Student: How can a binder hold a surface where greasy leucine and methionine side chains lie among acidic groups, a histidine and an arginine? That is the problem posed by this site on a DUF503 domain-containing protein from unclassified Armatimonadota.

The target sequence is MVIGLCTVELHLLESFSLKDKRRVLQSLMMRIRNRYNVSVTEVDHQNDWTRATVGIACVCTTSRLATQTLNHIINLIEHEPRVMIEDCSVEML

The starting nanobody is QVQLVESGGGLVQAGGSLRLSCAASGSDSPPRYMGWYRQAPGKQRELVAAITRKMRTKYADSVKGRFTLSRDNAKNTVYLQMNSLKPEDTAVYYCNVYYDEPYWGQGTQVTVSS

A model of the two together, with the target as the first chain:
């Protein structure tokens, strides 16, 4: 059993308020939850309307499957036009 | 205090090219993000392109394949190479940089005649 953890630093490209940011993040995180069996939440910069740190965790049987799942999610985020990945990290626990 | 110097706008015929530049000064570190937005008369400001310190880029669908964004980290300068220009690209182009908050240029007019 492994836990895959992905930490993603995001910039909100068209956010002009905390309300705008939260709308975008809620939409993105809901799409992730609906498509993948993972935990996803904003873990830092909650009061910054142009930034977000999102944590994503999955429980998998192997590191290969965990990495594959997290890479698919990173790709989904990369294709979201309203955000831009500043940095991301993946680790196996 | 961060200051932005924009240049490279003007009038060009359809199919032509322009190169916009924006230099950020007044800070010891490079911006987290640099990019360009545009606003045509009567329309909302829209993203054209943005680039991170690590050279990750994002482009609006309407400019993908025609515009290329690059940055020079030594000069804190962002460049937008605009090729195959169309009348629809006519707008005021605004430089945007982020450190911990956004900074905006005064805007430069780009006019594409048919």
């Amino acid at each position: 059993m492994v836990i895959g953890l992905c930490t993603v630093e995001l910039h909100l490209l068209e956010s002009f308020s905390l309300k705008d940011k939260r709308r975008v993040l809620q939409s993105l995180m809901m799409r992730i939850r609906n498509r993948y069996n993972v935990s996803v939440t904003e873990v830092d910069h909650q009061n910054d309307w142009t930034r977000a740190t999102v944590g994503i965790a999955c429980v998998c049987t192997t590191s290969r499957l965990a990495t594959q799942t997290l890479n698919h999610i990173i790709n989904l985020i990369e294709h979201e036009p309203r955000v831009m990945i500043e940095d991301c990290s993946v680790e196996m626990l | 205090q961060v200051q932005l110097v924009e240049s490279g706008g003007g009038l060009v015929q359809a199919g032509g090219s322009l190169r916009l530049s924006c230099a950020a000064s007044g800070s010891d570190s490079p911006p987290r993000y640099m990019g360009w937005y545009r606003q045509a008369p009567g329309k909302q400001r829209e993203l054209v392109a943005a680039i991170t310190r690590k050279m990750r880029t994002k482009y609006a669908d309407s400019v993908k394949g025609r515009f290329t964004l690059s940055r020079d980290n030594a000069k804190n300068t962002v460049y937008l190479q605009m090729n195959s220009l169309k009348p629809e690209d006519t707008a005021v182009y605004y430089c945007n940089v982020y450190y911990d908050e956004p900074y905006w240029g005064q805007g430069t007019q780009v006019t594409v005649s048919s």

Tutor: It has to cover the nonpolar patch while giving nearby polar groups suitable partners. The structures and binding effects here are all computed, and none has been tested experimentally. Numbering runs sequentially along each chain, without an antibody scheme. Every replacement is in the binder, and each trial is compared with the reference, the best design so far.

Student: What happens with R32Y in CDR1, together with A50V, K54R and K58D in CDR2?

Tutor: That ranks far worse, and no reliable bound arrangement emerges. In the reference, binder R32 and K54 form salt bridges with target E86 and D87, while A50 rests on target M84. Binder K58 lies against target L13, P81 and M84 and hydrogen-bonds to the backbone of E80 and V83. Aspartate is short and cannot donate those bonds, making K58D a plausible cause, though the replacements are not separated.

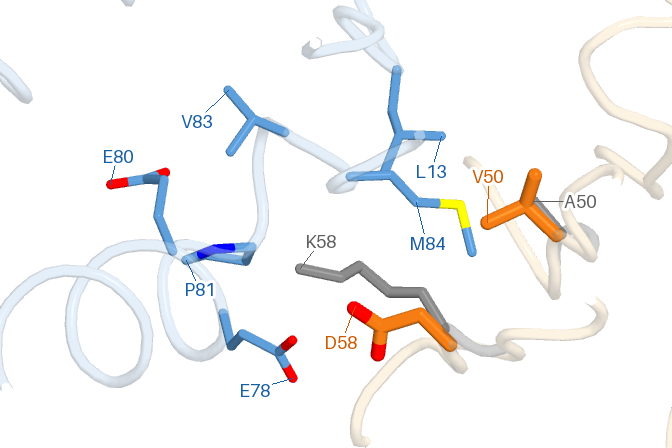
K58D and A50V, laid onto the starting pose near target L13, E80, V83 and M84, with old side chains gray, new ones orange and target residues blue. Throughout, dashed lines are the polar contacts of just the one model drawn; the text goes by what most predictions agree on, which may be fewer bonds.

Student: What about P31V in CDR1?

Tutor: Predicted binding is essentially unchanged. Neither proline nor valine makes lasting contact with the target here, and the starting design remains the reference.

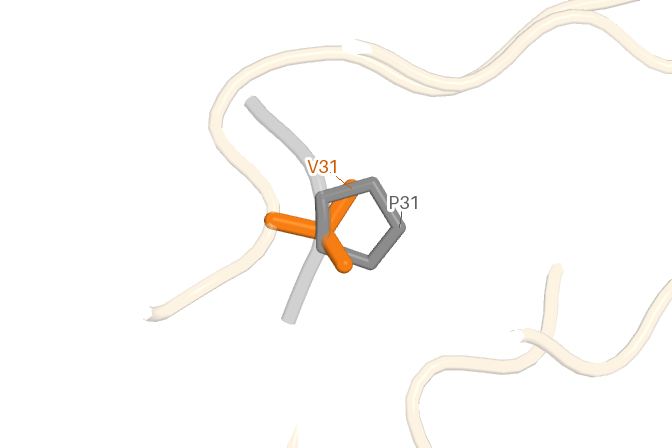
P31V, with no target residue close enough to draw.

Student: And R32Y with Y98L in CDR3?

Tutor: The pair is predicted to impair binding, and its placement is uncertain. It removes the charge that pairs with target E86 and the aromatic ring that lies against target H11 and T50. Either loss could matter.

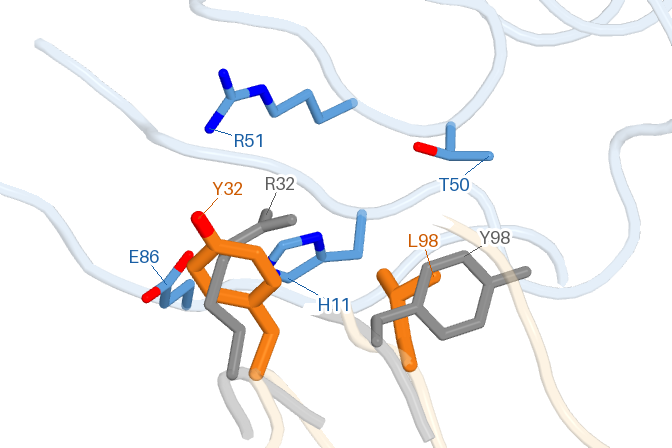
R32Y and Y98L near target H11, T50, R51 and E86.

Student: How do I51V, T52Q, R56H and K58M fare, all in CDR2?

Tutor: They rank much worse, with no dependable model of the complex. In the reference, binder I51 grazes target M84, T52 packs against it, and R56 pairs with target E78 and touches I85. Methionine at 58 keeps a long chain but lacks the amino group that binds the target backbone. That may contribute, but the blame cannot be assigned.

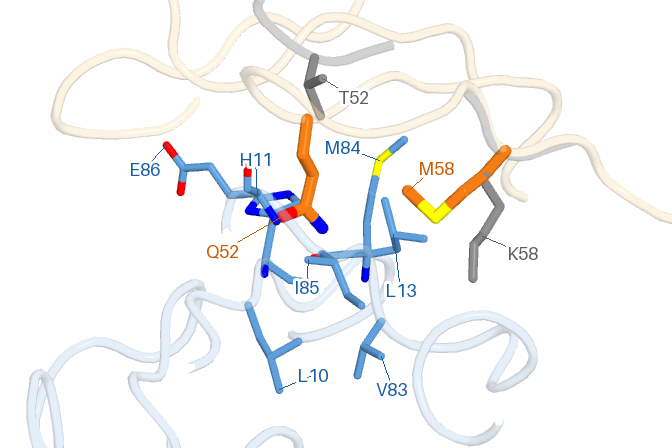
K58M and T52Q, laid onto the starting pose near target L13, V83, M84 and E86.

Student: What does Y33L do in CDR1?

Tutor: It is predicted to bind far more tightly and becomes the reference. Both side chains sit against target H11 and M84, so the partners alone do not explain the gain. My inference is that the smaller, nonpolar leucine fits between them more comfortably than a rigid ring bearing a hydroxyl.

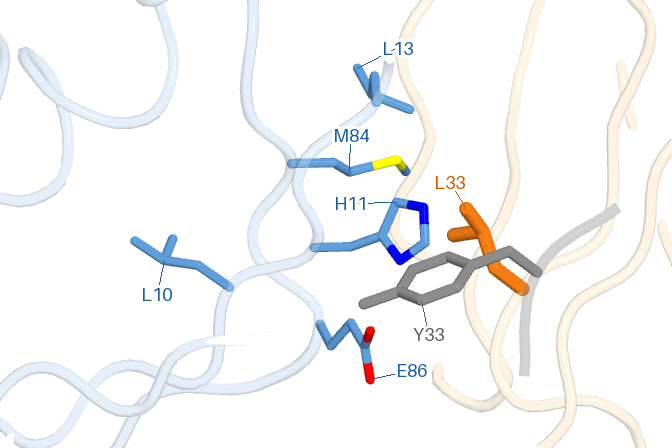
Y33L near target H11, L13, M84 and E86.

Student: From there, what about R32K, L33F, A50V and Y98W?

Tutor: Predicted binding is greatly reduced. Binder K32 keeps the salt bridge to target E86 but loses the hydrogen bond that arginine makes to H11 in this reference. F33 adds contact with target E86, V50 meets L13 instead of M84, and W98 stays against H11 and T50. Elsewhere, binder L47 gains contact with target E14, while R56 leaves I85. The larger side chains may shift the fit, so L33 stays.

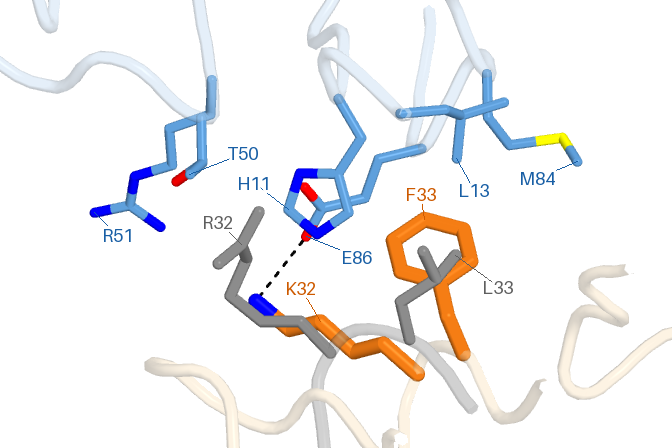
R32K and L33F near target H11, R51, M84 and E86.

Student: Does E101G in CDR3 matter?

Tutor: It ranks about the same and is not adopted. The position has no steady partner on the target, with or without its charge.

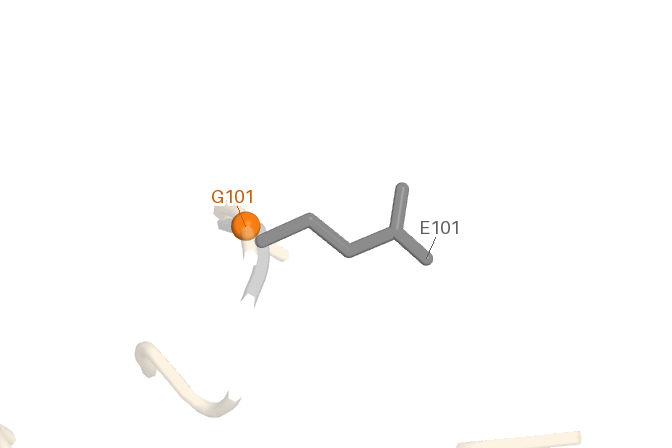
E101G, with no target residue near enough to show.

Student: Suppose P30I, P31V, R32Q and E101G come together?

Tutor: Predicted binding is improved, and all are carried forward. Binder R32 pairs with target E86 but also lies beside the positive R51. Neutral Q32 hydrogen-bonds to R51 and packs against E86, while binder R53 takes up a salt bridge with E86. Binder Y98 trades target T50 for R51 and a hydrogen bond to D48, and A50 leaves M84. Relief of charge repulsion is plausible, but Q32 is not isolated, and positions 30, 31 and 101 could act without touching the target.

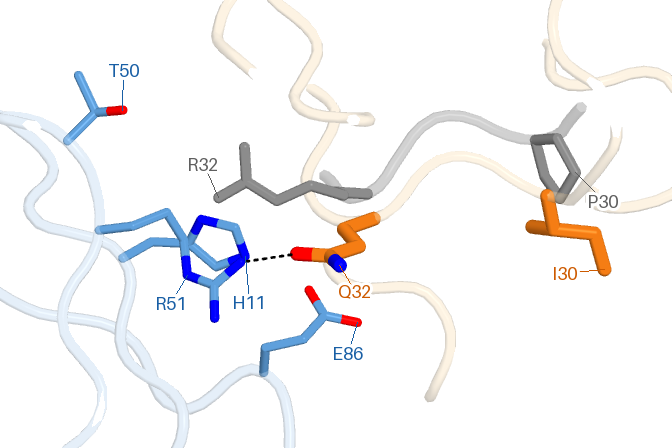
R32Q and P30I, with target H11, T50, R51 and E86.

Student: What follows from R53L in CDR2 with Y98N?

Tutor: This variant is predicted to bind more weakly. Leucine cannot form the salt bridge and only brushes target E86. Asparagine hydrogen-bonds to target T50 but gives up tyrosine's contacts with H11, R51 and D48. Binder Q32 also loses its bond to target R51, and L33 its contact with M84.

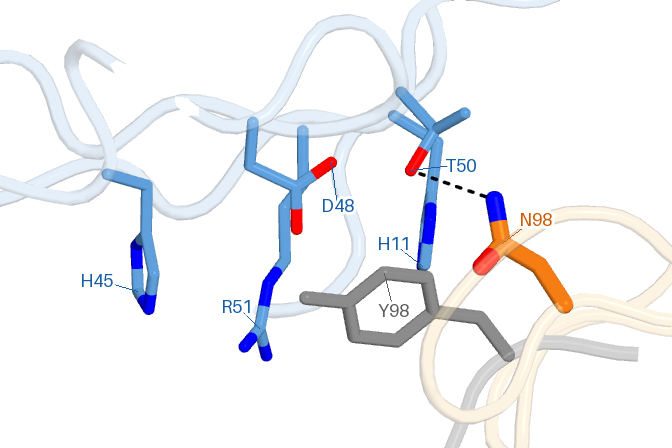
Y98N near target H11, D48, T50 and R51.

Student: And Y98M by itself?

Tutor: It ranks worse. Methionine rests on target H11 and T50, without the R51 packing or the hydrogen bond to D48, and binder Q32 again loses its bond to R51. This suggests that tyrosine suits the spot by offering both a flat ring and a hydroxyl.

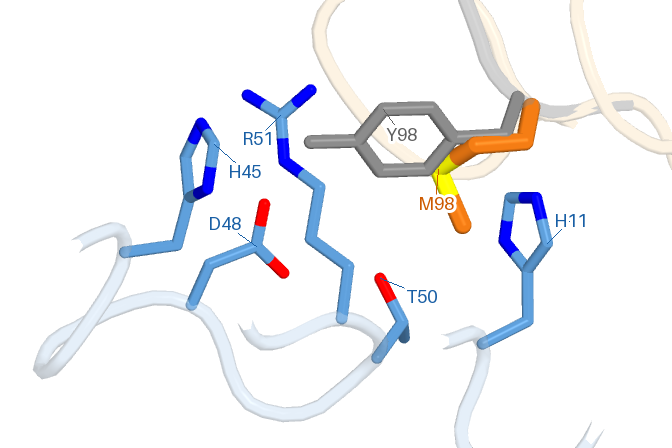
Y98M beside target H11, D48, T50 and R51.

Student: How about L33I with R56L?

Tutor: They are predicted to impair binding severely, and the binder finds no convincing placement. In the reference, L33 packs against target H11 and M84, with a backbone hydrogen bond to E86, and R56 pairs with target E78. Isoleucine branches nearer the backbone and might fit differently, but its effect cannot be separated from that of L56.

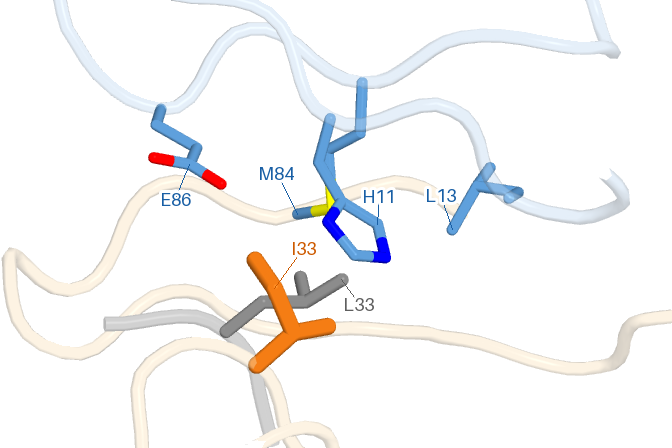
L33I near target H11, L13, M84 and E86.

Student: What about K58V with Y98S?

Tutor: That pair ranks far worse. Valine still touches target M84 but cannot hydrogen-bond to the backbone of E80 and V83. Serine scarcely reaches target H11 and R51 and loses the bond to D48. The contacts of binder Q32 with R51 and L33 with M84 also go, so shortening these side chains probably loosens both ends of the interface.

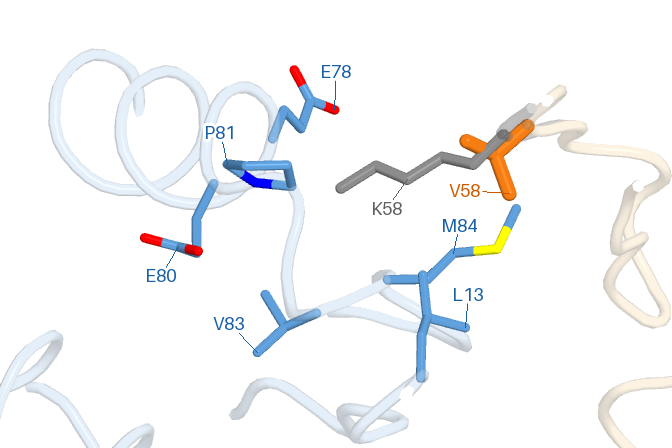
K58V near target E80, P81, V83 and M84.

Student: What is the effect of T52R?

Tutor: Predicted binding is sharply reduced. Threonine lies against target M84 and E86, whereas the arginine variant has no trustworthy bound model. A positive charge looks attractive near a glutamate, but there may be too little room for so long a side chain.

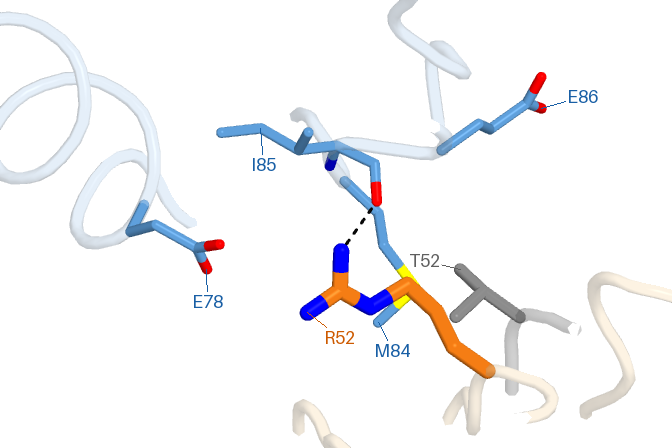
T52R near target E78, M84, I85 and E86.

Student: What if I30P and G101E restore those starting residues?

Tutor: The design ranks worse, so I30 and G101 stay. Neither position contacts the target steadily, yet binder Q32 loses its bond to target R51, and R53 its salt bridge to E86. An indirect effect on loop shape seems likely, and the earlier gain apparently involves more than Q32.

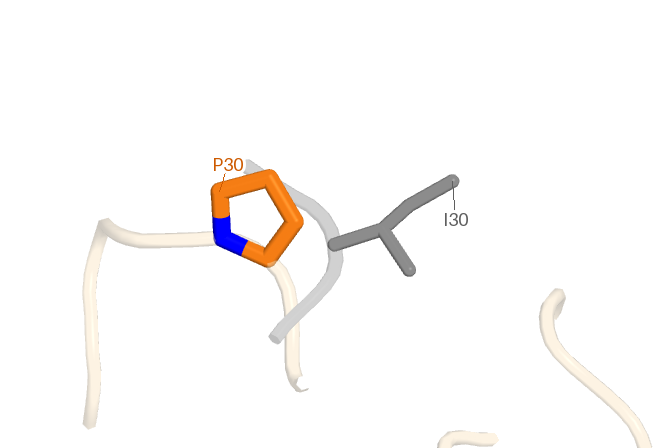
I30P, with no target residue within drawing range.

Student: How does R56P fare?

Tutor: It is predicted to bind far more weakly, with an uncertain arrangement on the target. Proline removes the salt bridge to target E78, but it also restricts the backbone and lacks an amide hydrogen. It may distort CDR2, so this trial does not show that the charge is needed.

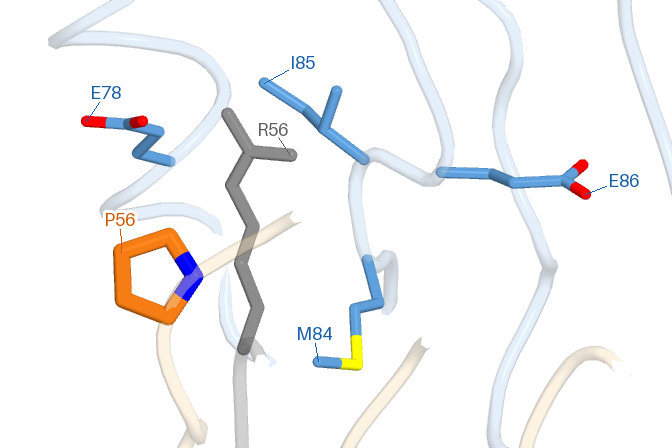
R56P near target E78, M84, I85 and E86.

Student: And Q32Y with R56F?

Tutor: They rank much worse, and the complex cannot be modeled with confidence. Aromatic rings replace the glutamine that hydrogen-bonds to target R51 and the arginine that pairs with target E78. Their bulk may suit these polar surroundings poorly, though either could be responsible.

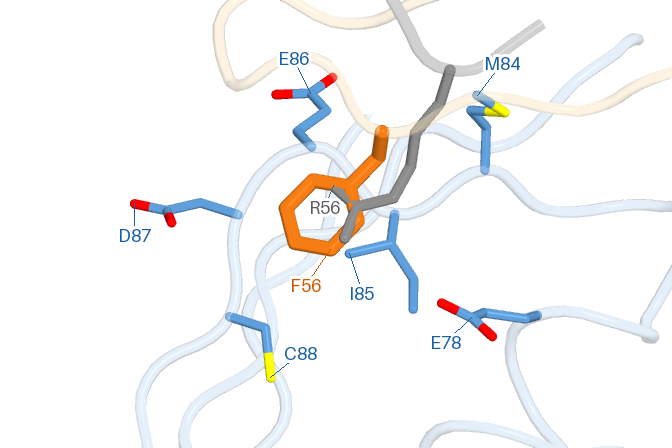
R56F near target E78, M84, I85, E86 and D87.

Student: What does T57I do in CDR2?

Tutor: It leaves predicted binding about where it is, and the reference keeps threonine. Both residues only skim target M84, so the added nonpolar surface seems to find little to cover.

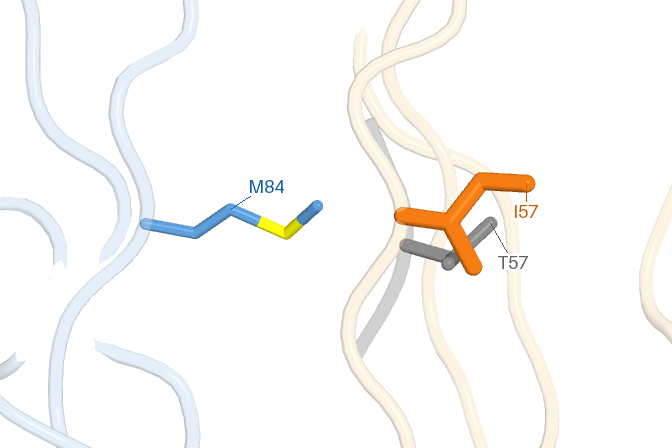
T57I beside target M84.

Student: What about R56S with Y99V in CDR3?

Tutor: This is predicted to improve binding, and both replacements are kept. Serine gives up the salt bridge to target E78 and just grazes M84, while position 99 has no steady target contact before or after. The contacts do not explain the gain, and neither replacement can take sole credit. The salt bridge is dispensable here, so the earlier losses involving position 56 may reflect the particular substitutes or their accompanying replacements.

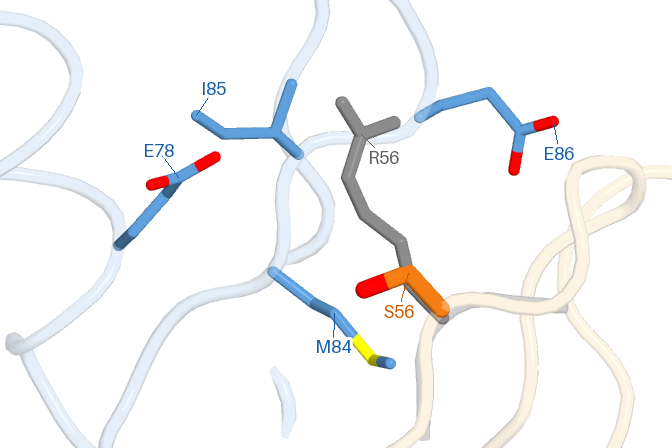
R56S near target E78, M84, I85 and E86.

Student: Which design is best overall?

Tutor: That one, carrying P30I, P31V, R32Q, Y33L, R56S, Y99V and E101G. It ranks far better than the start, with moderate confidence in its predicted interface.

Its sequence is QVQLVESGGGLVQAGGSLRLSCAASGSDSIVQLMGWYRQAPGKQRELVAAITRKMSTKYADSVKGRFTLSRDNAKNTVYLQMNSLKPEDTAVYYCNVYVDGPYWGQGTQVTVSS

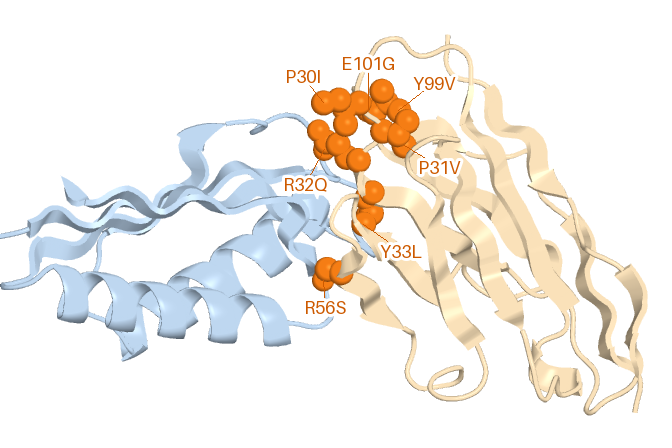
The whole final complex, with the target pale blue, the binder pale orange and side chains that differ from the start as orange spheres.

Student: So what does this target want from a binder?

Tutor: The predictions favor compact packing bordered by well-placed polar groups. The clearest preferences are leucine over tyrosine at binder position 33, against target H11; a small threonine over arginine at 52, against M84 and E86; and tyrosine at 98, whose ring meets H11 and R51 while it hydrogen-bonds to D48.

Around these, the best model uses neutral Q32 beside target R51, positive R53 and K54 against target E86 and D87, and the long K58 reaching the backbone of target E80 and V83. These are changed only in combinations, so their individual value is less certain. Framework residues Y37 and L47 cover target L13 but are never varied. Position 56 can be a small serine, and I30 and G101 are worth keeping together despite their lack of direct contact.

The predictions argue against bulk at 33 or 52, proline at 56 and loss of the tyrosine at 98, and more tentatively against aromatic rings at 32 or 56 and removal of the amino group at 58.